The surface that the binder covered on this Fis family transcriptional regulator from Paraburkholderia caballeronis was largely helical. It mixed nonpolar side chains, such as Phe54, Phe65, Met132 and Leu138, with polar ones, such as Gln61, Thr135 and Gln139.

Target sequence: MSRKTRERRPGPARPPRTQGKSLLLPMAQSLAMQVSIDNHLTLEVLRRGAAESFHLASLRQATYFAMLLNAAGYGDARPGLFRETDDAITRCHASSEQTGIWRIDDDAFDLLCEVLTLHDRQLATVPMYGLMDATRKLQKAAQK

Starting binder, a 112-residue nanobody: EVQLVESGGGLVQAGGSLRLSCVASGINFGLGFAAWYRQPPGNERDWVATINVYVTEYADSVKGRFTVSRDNAKNTLYLQMNSLEPEDTATYYCWDWAQQIWGQGTLVTVSS

Co-folded model of the target and the binder:
């Protein structure tokens, strides 16, 4: 016997009654704003060369999460955006490891601005079950 | 540069509780996809719990007994384990998705 809330895509059966969030609703707007501020601040710290390796890793994670949400139908990313961004992150990671200065160049900055702008829109509209599904896909990609 | 160090494992009787910690270095904000996994003796590593800025999720076998949390000020990930059972015996690892890095593990042994 199945739950009706599985309209077309996989997701949890139904929200817990005591959790205070519906799986059909987006995350709280204040939390979405906090995530956005943290991501854009991270981007600025990397632009200024005042970062550490985890700042770049954090933006790679956000890029992959945005890609998964976009592939699930949440977003309107232009073709090639995520590939170009991942390539740019990889280039900046390699150069930062050699220099010891964690920084991105102007091209990577522009690409990451595009991704984070998209991600801000995703967080405003994606239902919680969509976030849970994308998180599960990241779990399955846990490899060395 | 970045490393994860688990602690808090040990020997505990069934029904007891333990709190595991995973201290991260090289991470100032602690805003990632982080997870706890466990490897029972002679078995493969199994997913236990995930925390990120969006959601917290648990494996069915631990739901209601384990709680994952994060203290950003201390760059520390926690796993509170209650109502422990012998089947929970394993080496517990924390994992960070963004850095693709594992900790060294901490052994939890639950005796009857």
């Amino acid at each position: 016997m199945s739950r009706k809330t599985r309209e077309r895509r996989p997701g949890p059966a139904r929200p817990p009654r005591t959790q205070g969030k519906s799986l059909l609703l987006p995350m709280a707007q204040s939390l979405a704003m906090q995530v956005s501020i943290d991501n854009h601040l991270t981007l600025e710290v990397l632009r200024r060369g005042a970062a550490e390796s985890f700042h770049l890793a954090s933006l790679r994670q956000a890029t992959y999460f945005a890609m998964l949400l976009n592939a699930a139908g949440y977003g309107d990313a232009r073709p090639g955006l995520f590939r170009e961004t991942d390539d740019a992150i990889t280039r900046c990671h390699a150069s930062s490891e050699q220099t010891g200065i964690w920084r991105i160049d102007d091209d990577a900055f522009d690409l990451l601005c595009e991704v984070l702008t998209l991600h801000d829109r995703q967080l405003a509209t994606v239902p919680m079950y969509g976030l849970m599904d994308a998180t599960r896909k990241l779990q399955k990609a846990a490899q060395k | 540069e970045v490393q994860l160090v688990e602690s808090g494992g040990g020997l505990v009787q069934a029904g007891g509780s333990l709190r595991l910690s995973c201290v991260a270095s090289g991470i100032n904000f602690g805003l990632g996809f982080a997870a706890w996994y466990r490897q029972p003796p002679g078995n493969e590593r199994d997913w236990v719990a995930t925390i990120n800025v969006y959601v917290t999720e648990y494996a069915d076998s631990v739901k209601g007994r384990f709680t994952v949390s994060r203290d950003n000020a201390k760059n520390t990930l926690y796993l509170q384990m209650n109502s422990l059972e012998p089947e929970d015996t394993a080496t517990y690892y924390c994992w960070d998705w963004a850095q693709q890095i594992w900790g060294q593990g901490t052994l939890v042994t639950v005796s009857s």

Numbering is sequential along each chain and follows no antibody scheme. All structures and effects on binding were computed, and none was measured. Each design carried mutations in the binder and was compared with its parent, the best design up to that point.

The first design combined N28W in CDR1 with T50I in CDR2. Asn28 had rested on the target's Phe54, while Thr50 lay against Thr135 and hydrogen-bonded to Gln139. With both adopted, the binder was predicted to bind more loosely. The pose shifted, and although both packing contacts survived, isoleucine had no hydroxyl to offer Gln139. That may have mattered, but the two mutations were not separated.

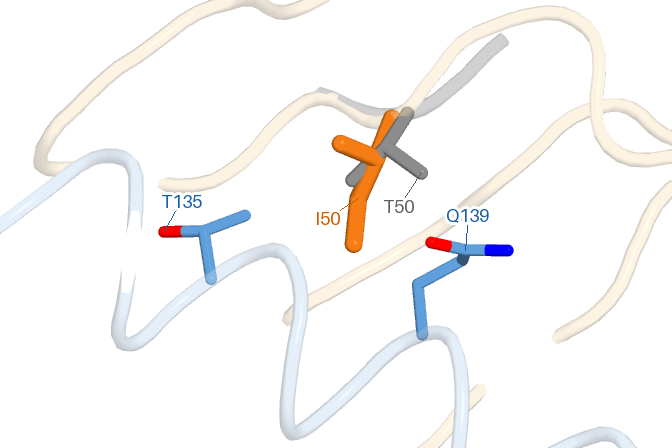
T50I beside the target's Thr135 and Gln139, with the old side chain gray, the new one orange and target residues blue. Only one of the repeated predictions is pictured each time, with dashes for its possible hydrogen bonds; the discussion ignores those that don't recur across predictions.

W97Y and Q99H were paired in CDR3. Trp97 had packed against the target's Gln61, Tyr64 and Leu138, whereas Gln99 only grazed Ser53, Phe54 and Ala57. The computed result was a large loss relative to the parent. Tyr97 kept those partners and added Ala142, and His99 met Phe54, so the contacts did not explain the loss.

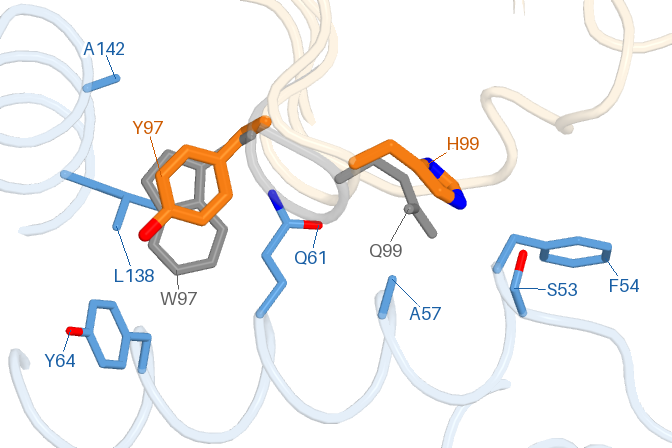
W97Y and Q99H with the target's Phe54, Gln61, Tyr64, Leu138 and Ala142.

G32T added a side chain in CDR1, where glycine had scarcely reached the target's Gln61. It improved predicted binding and was carried forward. Thr32 hydrogen-bonded to Gln61, as did the backbone of the binder's Leu31, which also reached Phe54; Gln99 gained a bond to the target's Ser53. Replacing a flexible glycine may have steadied the loop.

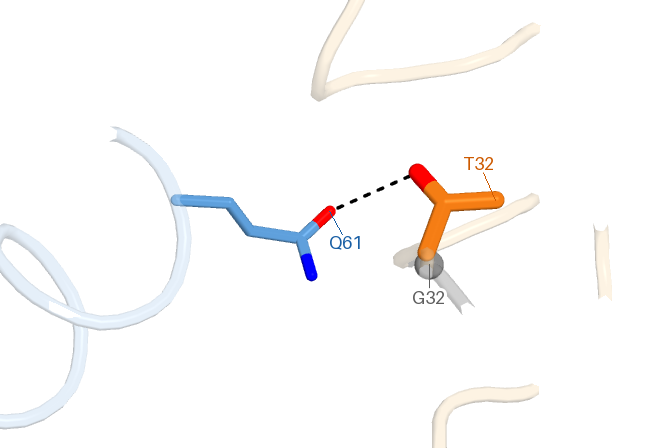
G32T beside the target's Gln61.

W97Y was then made alone, replacing the indole that lay against the target's Gln61, Tyr64 and Leu138. This variant was predicted to bind more loosely. Tyrosine touched only Leu138 and Ala142, and the binder's Tyr37 lost its hydrogen bond to the Gln139 backbone. The smaller ring apparently bridged this site less well.

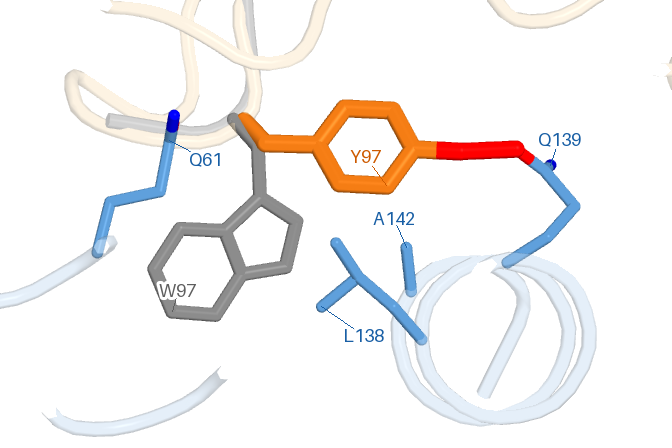
W97Y near the target's Gln61, Leu138, Gln139 and Ala142, with the old binder laid onto the new pose.

L31Y altered a CDR1 leucine that touched the target's Asp38 and Phe54 and bonded to Gln61 through its backbone. The modelled result was a loss against the parent. Tyrosine exchanged Phe54 for Ser58, and the binder's Thr50 and Gln99 each lost a contact, suggesting that the larger ring disturbed the surrounding fit.

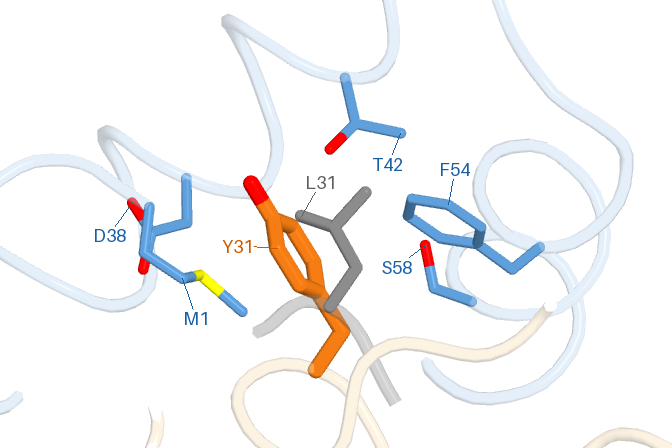
L31Y with the target's Asp38, Phe54 and Ser58.

E57W replaced a CDR2 glutamate that packed against the target's Met132 and Arg136 and formed a salt bridge with the arginine. It improved predicted binding, and this design became the parent. Tryptophan touched both residues, its broad face plausibly suiting methionine and arginine alike. The pose also shifted: the binder's Tyr37, Thr50 and Trp95 gained contacts with Gln139, while Leu31 lost its hold.

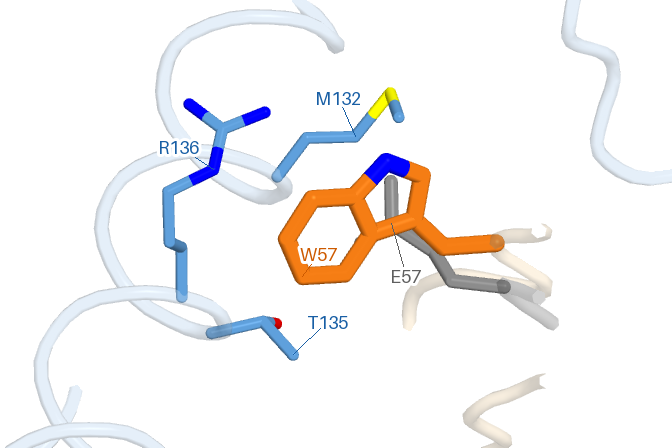
E57W with the target's Met132, Thr135 and Arg136.

N52V removed the CDR2 amide that hydrogen-bonded to the target's Thr135. The variant was expected to bind far more loosely, and no reliable complex emerged. Valine's side chain cannot make that bond, and its branching may also have strained the loop.

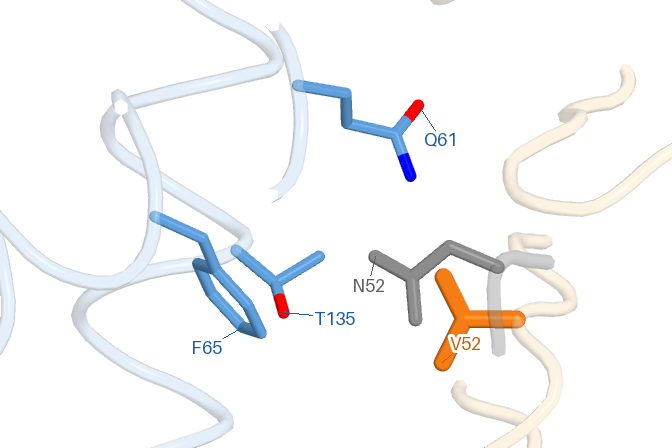
N52V near the target's Gln61, Phe65 and Thr135.

N28E changed an asparagine that by now hydrogen-bonded to the target's Glu52 as well as touching Phe54. The prediction was near parity, and the parent was retained. Glutamate kept the Phe54 contact but brought a like charge close to Glu52, which this site seemed to tolerate.

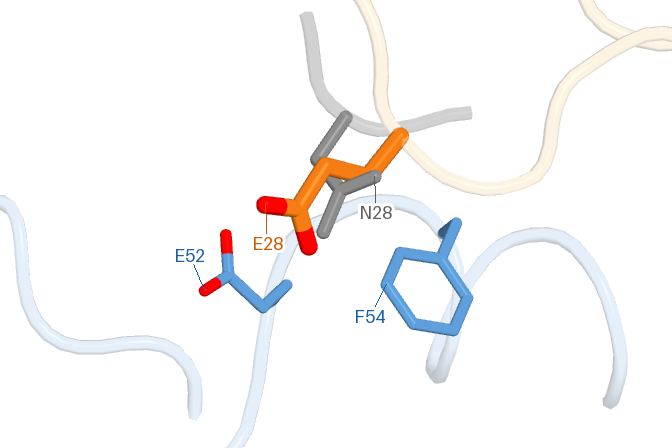
N28E beside the target's Glu52 and Phe54.

N28T accompanied F33L in CDR1. Asn28 had engaged the target's Glu52 and Phe54, and Phe33 had nestled among Gln61, Phe65, Thr135, Leu138 and Gln139. Together they impaired predicted binding. Thr28 touched only Phe54, and Leu33 made just a backbone bond to Gln61. Losing the ring's extensive packing was a plausible cause, though it was not tested alone.

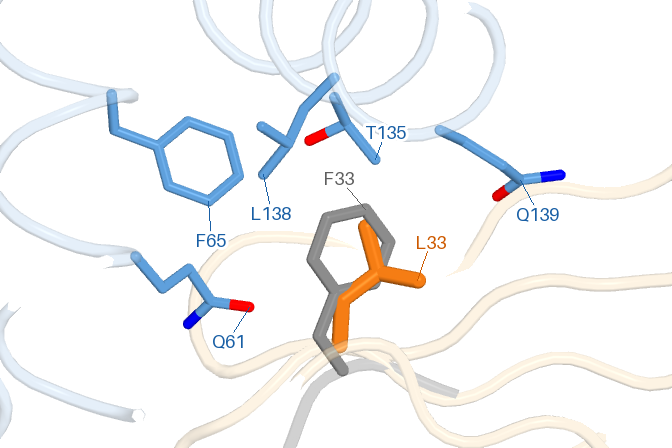
F33L among the target's Gln61, Phe65, Thr135, Leu138 and Gln139.

V55L in CDR2 was combined with W95D in CDR3. Val55 had sat on the target's Leu131, Met132 and Thr135, and Trp95 on Gln139, Ala142 and Gln143. This binder was predicted to bind far more loosely and had no dependable pose. Leucine might have crowded its site, or a small, charged aspartate might have left the tryptophan's patch uncovered.

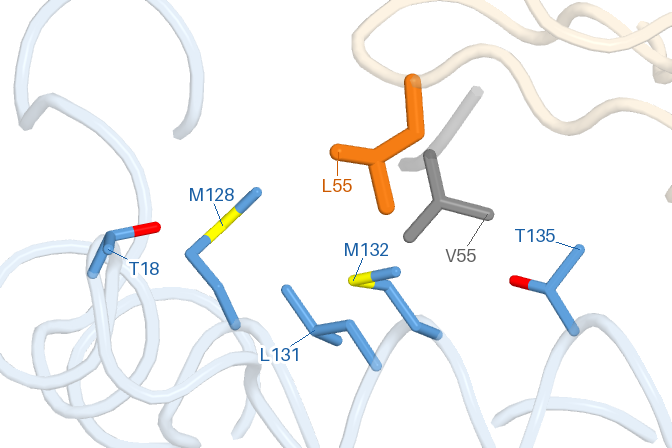
V55L with the target's Met128, Leu131, Met132 and Thr135.

F29I replaced a CDR1 ring that packed against the target's Phe54. The computed result was a large loss, with no trustworthy placement of the binder. One contact seems little to account for this, so Phe29 may also have supported the shape of its loop.

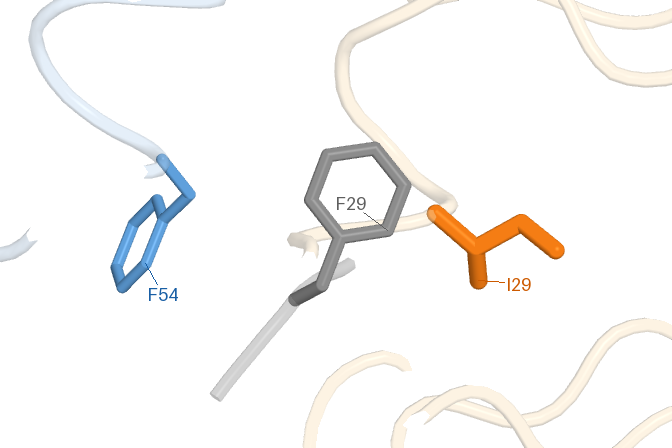
F29I near the target's Phe54, with the variant laid onto the earlier design's pose.

T50F enlarged the threonine that touched and hydrogen-bonded to the target's Gln139. It severely impaired predicted binding, leaving the pose uncertain. Like the earlier isoleucine, phenylalanine lacked a hydroxyl, and it was probably too bulky as well.

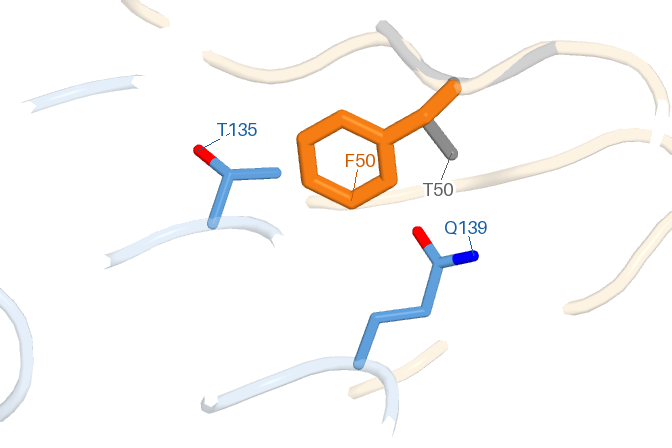
T50F near the target's Thr135 and Gln139, with the variant laid onto the earlier design's pose.

V55W and W57D were made together. Val55 had contacted the target's Leu131, Met132 and Thr135, and Trp57 had covered Met132 and Arg136. The variant was predicted to bind more loosely. Trp55 reached Phe65 and Met128, and Asp57 formed a salt bridge with Arg136, but the pose moved. The binder's Asn52 and Tyr54 lost their bonds to Thr135 and His119, which perhaps outweighed new contacts in CDR1.

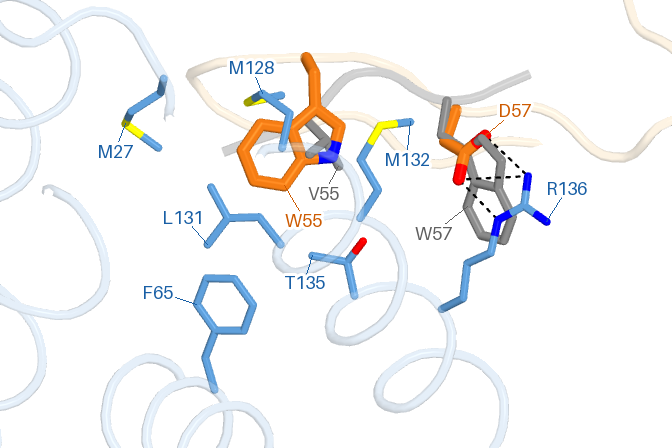
V55W and W57D with the target's Phe65, Met128, Leu131, Met132 and Arg136.

T32A removed the hydroxyl that bonded to the target's Gln61. Computed binding was about level with the parent, which was kept. Alanine made no persistent contact, so the bond appeared dispensable in this setting. The earlier gain from threonine may have owed more to the departure of glycine.

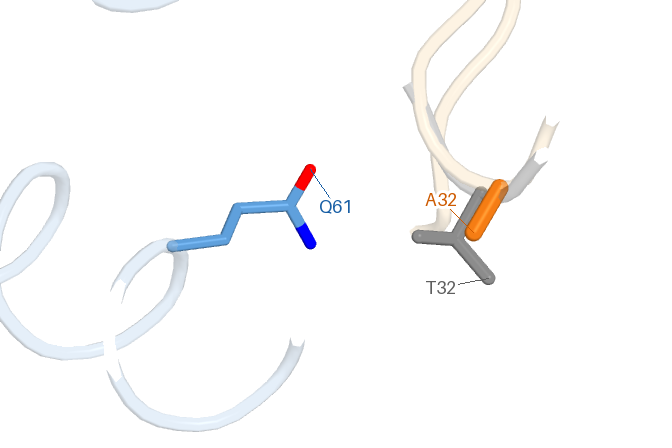
T32A beside the target's Gln61.

W97T took away the ring lying against the target's Gln61, Tyr64 and Leu138. It greatly impaired predicted binding, and no credible pose was found. As with tyrosine, the inference was that a smaller side chain could not fill the space.

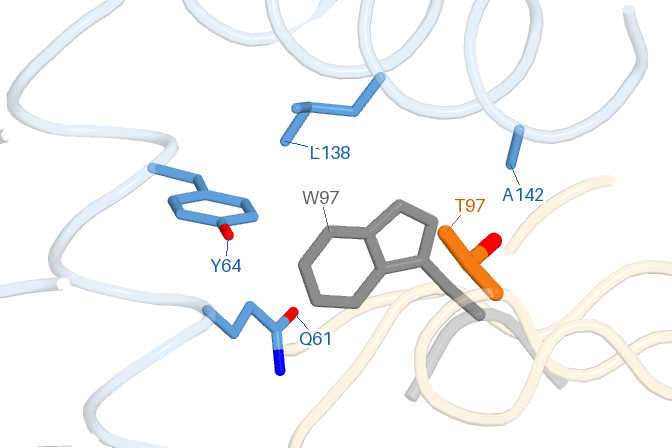
W97T near the target's Gln61, Tyr64, Leu138 and Ala142, with the variant laid onto the earlier design's pose.

N28T was paired with T56K in CDR2. Asn28 had engaged the target's Glu52 and Phe54, while Thr56 merely brushed Arg17 and Thr18. The binder was predicted to bind more tightly, and both mutations were kept. Thr28 preserved the Glu52 bond and Phe54 packing, and Lys56 only skimmed Gln19. The binder's Ile27 and Val55 newly reached Phe54 and Met128, respectively, which may explain the gain, but neither mutation could be credited alone.

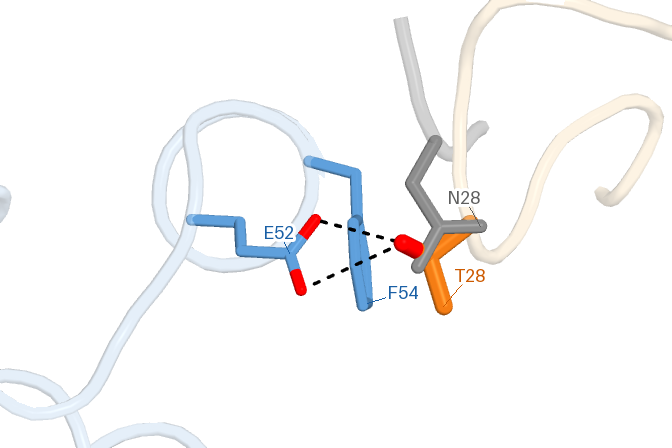
N28T beside the target's Glu52 and Phe54.

This design, carrying N28T, G32T, T56K and E57W, was the best overall. It was predicted to bind far better than the starting nanobody, with a confidently modelled interface.

Final sequence: EVQLVESGGGLVQAGGSLRLSCVASGITFGLTFAAWYRQPPGNERDWVATINVYVKWYADSVKGRFTVSRDNAKNTLYLQMNSLEPEDTATYYCWDWAQQIWGQGTLVTVSS

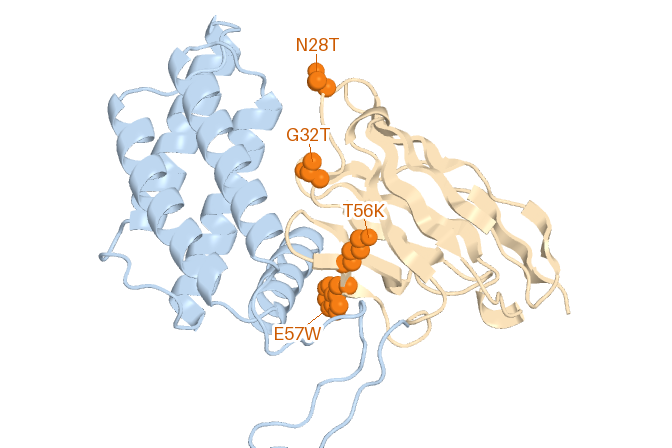
The final complex, with the target pale blue, the binder pale orange and side chains that differ from the start as orange spheres.

The predictions favored large aromatic side chains on the binder: Trp97 against the target's Gln61, Tyr64 and Leu138, Trp57 over Met132 and Arg136, and Phe29 at Phe54. Phe33 and Trp95 also packed broadly, though they were changed only in paired mutations, and Tyr54, never varied, lay among the target's Met27, Phe65, His119, Leu123 and Leu131.

Between these rings, the models favored compact polar residues, with the binder's Thr50 bonding to Gln139 and Asn52 to Thr135. Threonine or alanine served at position 32, and position 28 tolerated some polar variation. The changes to avoid were shrinking the aromatic anchors, making positions 50 or 52 nonpolar, putting tyrosine at 31 and, less certainly, enlarging Val55. At Arg136, broad packing was predicted to serve better than a salt bridge.